Our target is the bacterial UPF0435 protein OB1527.

Here is its sequence: MNLDQPSTENMKYILDTLAEELQIVNRSIMEVEDYNLDKYEDLKMMYEMVKTKGQLSALEKQAFIQELSSIRK

And here is the starting design, a 72-residue minibinder: NASSAEKREVIEKLAKILDGVNPSDIDAARKKAAAEIEAIKKEFPDIPDSFLDRFRRIVDRAYDLKKKMDSQ

Structure prediction before any mutation:
């Protein structure tokens, strides 16, 4: 997947991947419509952090979820 | 502009900082993590401050959560 170009399609892929890695059951906070496309690089940074780290504790997952909530509209 | 290798190296260093979030002395560990992130800013000036500032907030959130759990 090439994520170099900001796009709604790429942003949805990032959010779906973050939801899976962070084990978000209620996906309502992961709706692409809730994020401005100008936040694309911020979301991509979080995606890169999570993918590179890999294993996340429950406490770490919650910290990432809180930060993701702060990026929402 | 940071290379792909620099970005990966920085993320690996940051991952180790997160792995430490379960210490016996939360306040000391938080201060150490903050100092480590500042050292990364100096070592890798091509990494955007915004990236490292966001990671710093994530670390702070993790330590806040740990402190709250321990107080219960």
């Amino acid at each position: 997947m090439n994520l170099d170009q900001p796009s709604t399609e790429n942003m949805k892929y990032i959010l779906d991947t973050l939801a899976e890695e962070l084990q978000i059951v209620n996906r309502s906070i992961m709706e692409v419509e809730d994020y401005n496309l100008d936040k694309y690089e911020d979301l991509k940074m979080m995606y890169e952090m999570v993918k590179t780290k890999g294993q996340l504790s429950a406490l770490e997952k919650q910290a990432f979820i809180q930060e993701l909530s702060s990026i929402r509209k | 502009n940071a290379s792909s290798a620099e970005k990966r190296e920085v993320i690996e260093k940051l991952a180790k900082i997160l792995d430490g979030v379960n210490p016996s002395d939360i306040d000391a560990a938080r201060k150490k993590a903050a100092a480590e992130i500042e050292a990364i800013k100096k070592e890798f000036p091509d990494i955007p401050d915004s990236f490292l500032d966001r990671f710093r907030r994530i670390v702070d959130r993790a330590y806040d959560l740990k402190k709250k759990m321990d107080s219960q």

Every structure and outcome you will meet is a computed prediction, with no binding measured.

## Variant 1: F51D

We begin with F51D, in the binder's third helix, and it ranks about level with the starting design. The phenylalanine rests against the target's M45 and M49, while aspartate reaches only M45. You might expect a penalty for putting a charge beside methionines, but the ring appears dispensable here. The starting design remains the current lead.

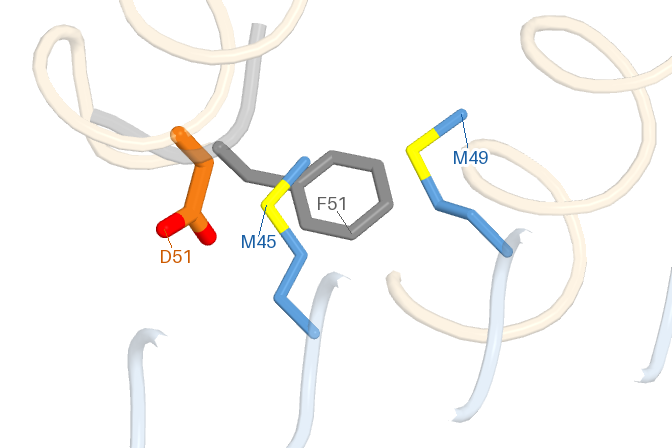
F51D beside target M45 and M49, with the old side chain in gray, the new one in orange and target residues in blue. Only one of the repeated predictions is pictured each time, with dashes for its possible hydrogen bonds; the text follows the consensus of the predictions, so the two can differ.

## Variant 2: K7T

In the binder's first helix, K7T leaves the ranking essentially unchanged. The lysine has no consistent partner on the target in this comparison, and threonine only grazes the target's M45. Little is lost or gained, and we keep the lysine.

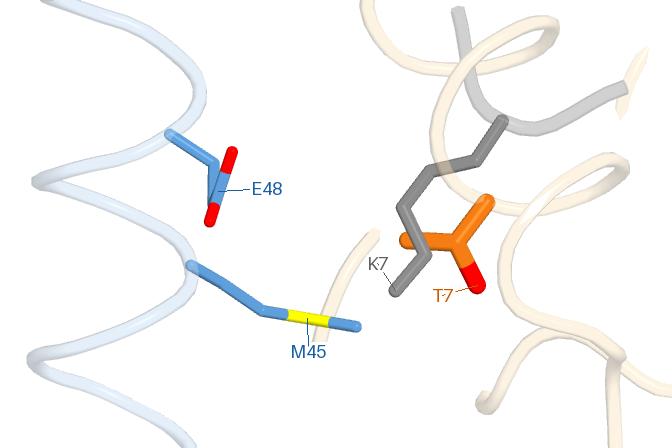
K7T, shown with target M45 and E48.

## Variant 3: M69S

Next comes M69S, near the end of binder helix 3, and it ranks alongside the current lead. Methionine just brushes the target's L59, and the small, polar serine gives up even that. So light a touch probably contributes little. The substitution is not kept.

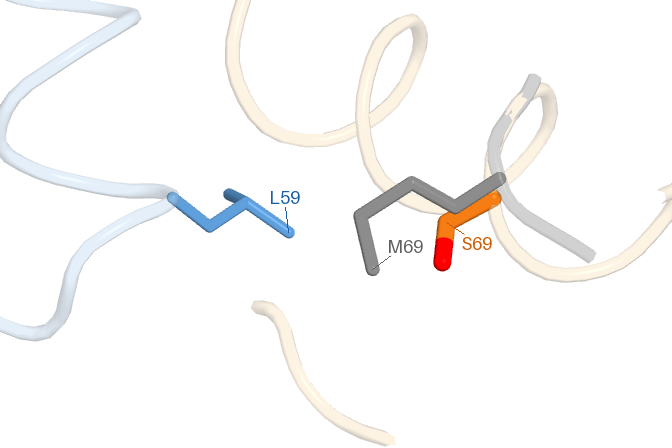
M69S, shown with target L59.

## Variant 4: I58R

With I58R, in the middle of binder helix 3, the design ranks far lower. Isoleucine sits against the target's F64 and E67; with arginine, the binder can no longer be placed reliably on the target, so we have no new contacts to interpret. The nearby glutamate might seem to invite a positive charge, but a long, charged side chain probably fits poorly where a compact hydrophobic one meets an aromatic ring. Isoleucine stays.

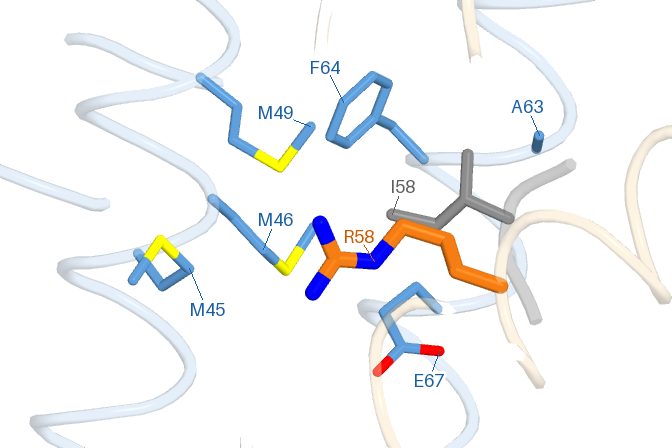
I58R among target residues including M49, A63, F64 and E67.

## Variant 5: R61H

One turn along the same helix, R61H makes no real difference to the ranking. Arginine lies along the target's A63, Q66 and E67 and forms a salt bridge with E67. Histidine covers the same residues and offers that glutamate a hydrogen bond, which seems an adequate replacement. The current lead keeps its arginine.

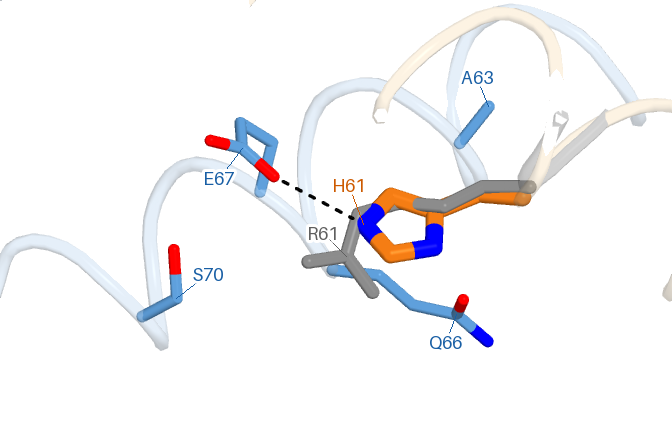
R61H with target A63, Q66, E67 and S70.

## Variant 6: R54Y

Now take R54Y, also in binder helix 3, which ranks lower than the current lead. Arginine contacts the target's D42, M46, E67 and I71, with salt bridges to D42 and E67. Tyrosine loses those bridges and lies against target M45, M46, M49 and E67, while binder L65 picks up target Q66. For this bulky ring, the new contacts apparently fail to repay what is lost, and we leave it behind.

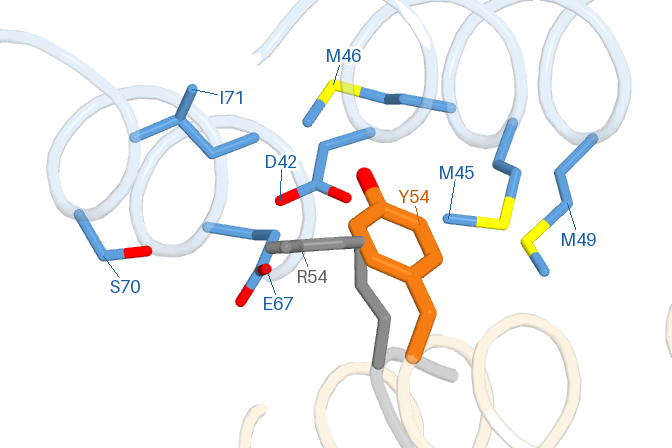
R54Y with target residues including D42, M45, M46, M49 and E67.

## Variant 7: R54L

At the same position, R54L ranks higher and becomes the current lead. Leucine also gives up the salt bridges, and it meets exactly the target residues that tyrosine does: M45, M46, M49 and E67. Binder L65 again reaches target Q66, and this time binder R61 gains a hydrogen bond to target S70.

So the neighbors alone cannot tell us why leucine and tyrosine part ways. A reasonable inference is that a smaller aliphatic side chain nestles among these methionines more comfortably than either a charged arginine or a rigid ring tipped with a hydroxyl.

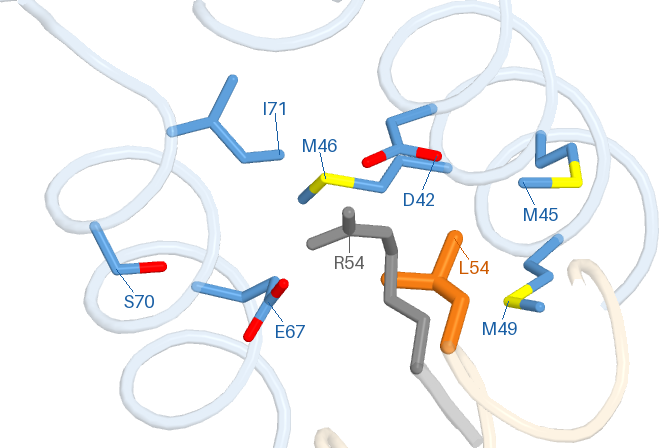
R54L with target residues including D42, M45, M46, M49 and E67.

## Variant 8: K68A

The ranking holds steady with K68A, toward the end of binder helix 3. Neither lysine nor alanine makes lasting contact with the target, so trimming this side chain presumably takes nothing from the interface. We continue with lysine.

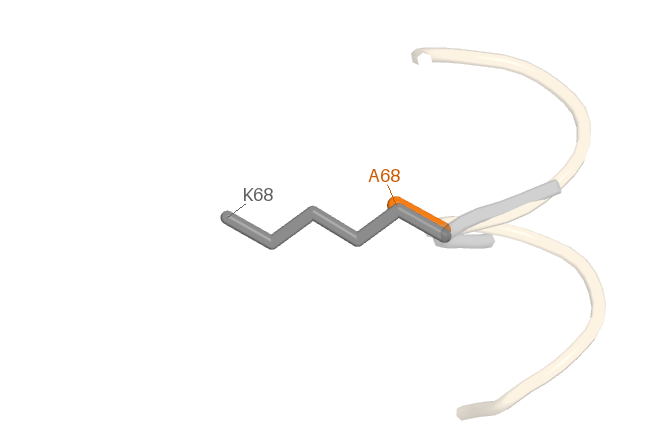
K68A, with no target residue near enough to be drawn.

## Variant 9: N1S, L14F, D19N and F51M

Here N1S, L14F, D19N and F51M arrive together, and the variant ranks higher. All four pass into the current lead.

Binder position 1, in the opening loop, stays clear of the target. In helix 1, F14 reaches the target's M49, which leucine did not engage. N19 replaces a salt bridge to target K53 with a hydrogen bond and removes a negative charge from near target E60. In helix 3, M51 keeps contact with target M45 but lets go of M49. A salt bridge from binder K7 to target E48, seen in the previous lead, also disappears.

An aromatic ring against methionine could help, and so could relief from charge repulsion, but we cannot assign the gain to any single substitution.

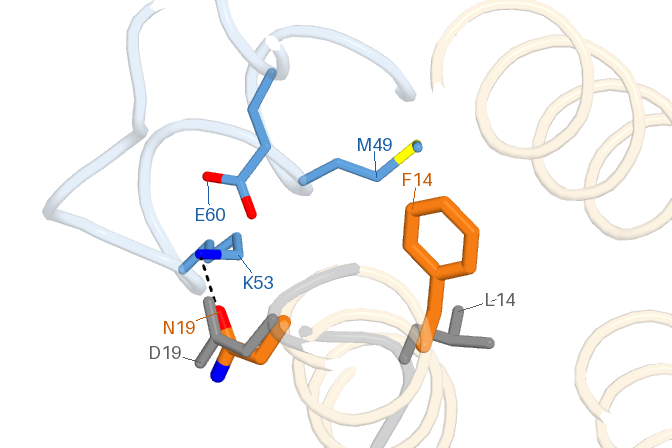
D19N and L14F with target M49, K53 and E60.

## Variant 10: I58M

Back in binder helix 3, I58M ranks lower. Both side chains touch the target's A63, F64 and E67, so the visible differences lie nearby. Binder L18 loses target E60, binder L54 loses target M46, and binder R57 no longer rests against target E67, although binder E12 gains target T52. Being hydrophobic seems insufficient here: the longer, more flexible methionine may seat the helices less well than branched isoleucine, which we retain.

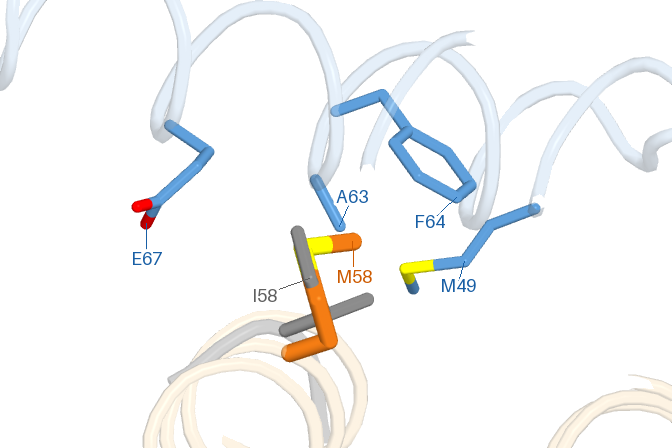
I58M with target M49, A63, F64 and E67.

## Variant 11: I11Y

The substitution I11Y, in binder helix 1, ranks higher and gives us a new current lead. Tyrosine meets the same target residues as isoleucine, E48, M49 and T52, and binder I58 now also reaches target M49. A broad ring with a polar tip may suit this partly polar, partly hydrophobic surface. That remains an inference, since no new hydrogen bond appears.

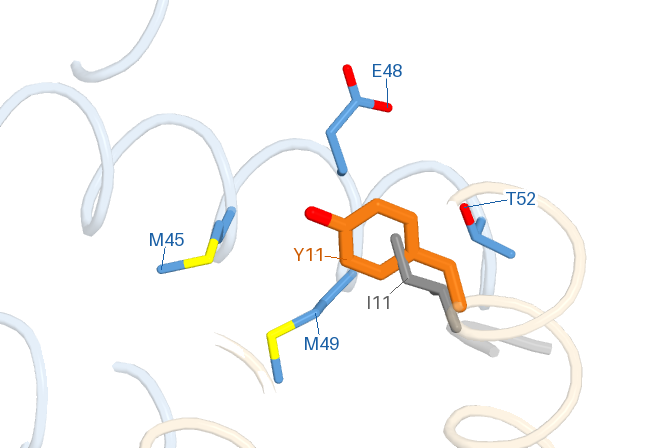
I11Y with target M45, E48, M49 and T52.

## Variant 12: L18E

Further along helix 1 we have L18E, which ranks about even with the current lead. Leucine touches the target's K53, E60 and F64, and glutamate holds on to none of them. The hydrogen bonds from binder N19 to target K53 and from binder R61 to target S70 go too. In exchange, binder A15 and I17 make backbone hydrogen bonds with target K53, and A15 meets target T52. That rearrangement may offset the losses. Leucine is carried forward.

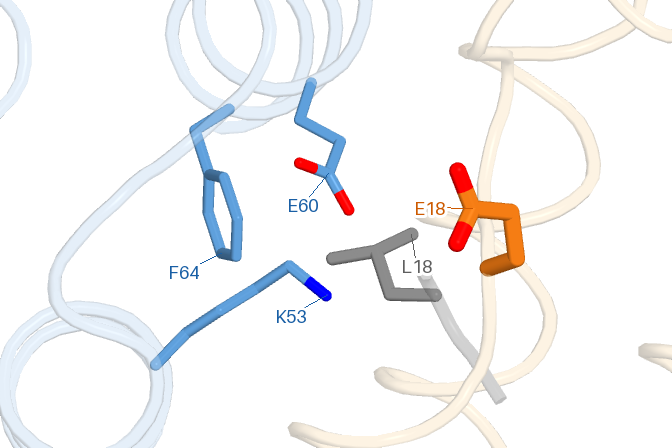
L18E with target K53, E60 and F64.

## Variant 13: E12L

E12L, in the same helix, ranks neither higher nor lower. Glutamate and leucine both lean on the target's T52, and nothing else shifts. This contact seems indifferent to whether the side chain is charged or hydrophobic, and the current lead stands.

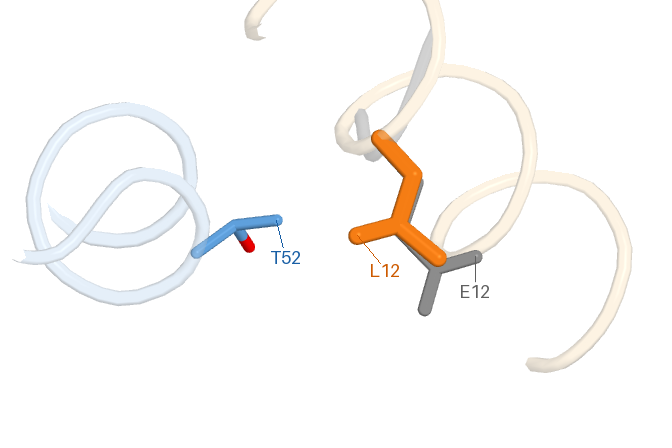
E12L beside target T52.

## Variant 14: F14I

When we come to F14I, again in helix 1, the ranking stays much the same. Isoleucine preserves the contact with the target's M49. Around it, the binder trades partners: L54 exchanges target M49 for D42, I58 exchanges target M49 for M46, F55 gains target M45, and L18 loses target E60. An aromatic ring is apparently not required at position 14, though phenylalanine stays in the current lead.

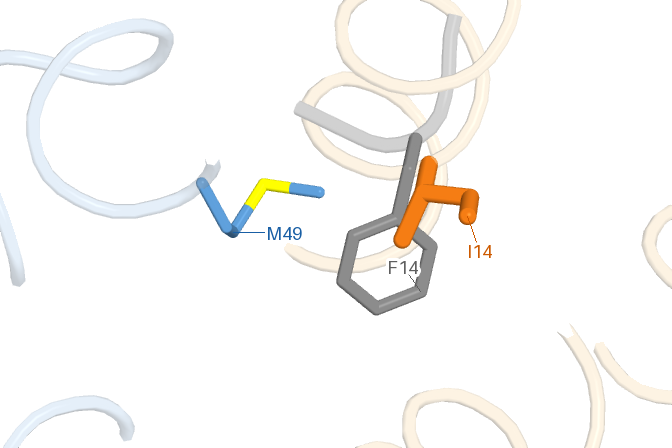
F14I beside target M49.

## Variant 15: N19D, P23E, A35E and K42R

Combining N19D, P23E, A35E and K42R gives a variant that ranks on a par with the current lead. Aspartate at binder position 19 restores the salt bridge to target K53, along with the like charge near target E60, and the two effects may cancel. The binder's loop position 23 and helix 2 positions 35 and 42 do not engage the target before or after, though binder V21 now touches target L59. None of these substitutions is kept.

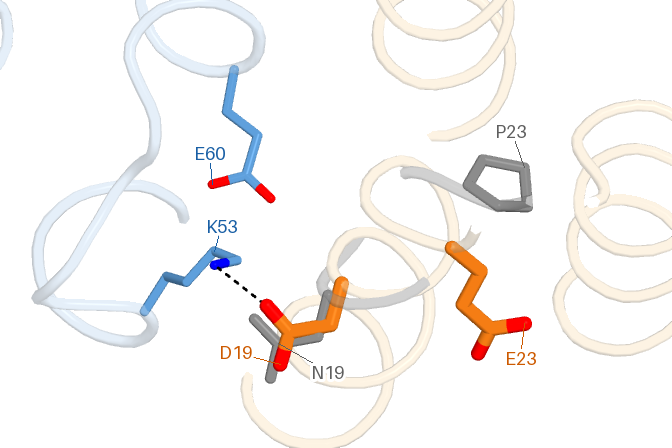
N19D and P23E, shown with target K53 and E60.

## Variant 16: I58E

In binder helix 3, I58E ranks lower than the current lead. Isoleucine contacts the target's M49, F64 and E67. Glutamate keeps F64 and E67 and even forms a hydrogen bond to the F64 backbone, but it loses M49 and brings a negative charge close to E67. Binder L18 slips away from target E60 and binder R57 stops resting against target E67, while binder M69 gains target L59. Repulsion and poorer hydrophobic contact probably outweigh the gains, so isoleucine remains.

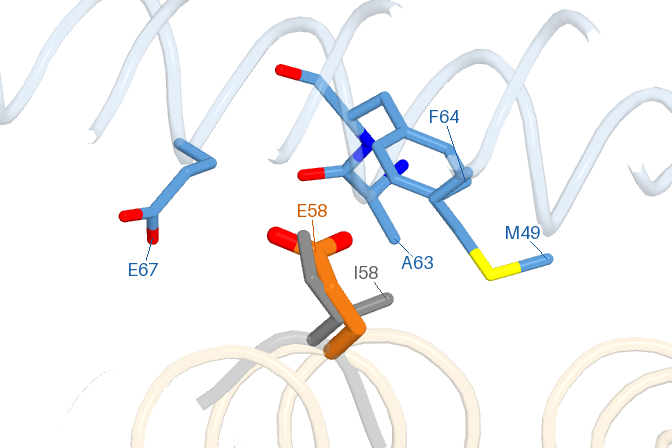
I58E with target M49, A63, F64 and E67.

## What the predictions favor

The best design overall is variant 11, which carries N1S, I11Y, L14F, D19N, F51M and R54L. It ranks far higher than the starting design, and its interface is predicted with confidence.

Here is its sequence: SASSAEKREVYEKFAKILNGVNPSDIDAARKKAAAEIEAIKKEFPDIPDSMLDLFRRIVDRAYDLKKKMDSQ

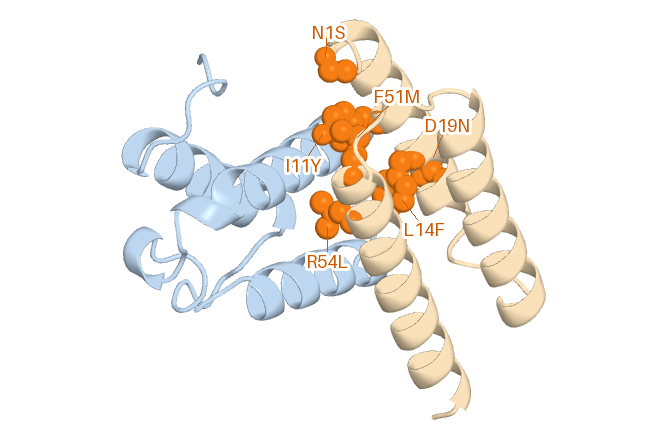
The whole final complex, with the target in pale blue, the binder in pale orange and side chains that differ from the start as orange spheres.

So what does this target want? The predictions favor a binder whose first and third helices cover the target's M45, M46, M49 and F64 with well-fitted hydrophobic side chains. Binder position 58 is the most demanding of those tested: it favors isoleucine, with methionine and glutamate ranking lower and arginine far lower. Position 54 favors leucine, even at the price of salt bridges, and position 11 favors tyrosine over isoleucine against target E48, M49 and T52. At binder position 14, either phenylalanine or isoleucine serves.

Around that center, the modelled binder pairs R57 and R61 with target E67, offers N19 to target K53, and lays L65 along target L59, Q62, A63 and Q66. Where tested, these surroundings are more forgiving: histidine is tolerated at binder position 61, as are the substitutions tried singly at 12, 18 and 51. Single changes with little or no target contact bring no predicted gain.

What the predictions tell us to avoid is a charge or a longer, flexible chain at binder position 58, and a bulky ring such as tyrosine at 54. At both, they favor a compact, branched, aliphatic side chain.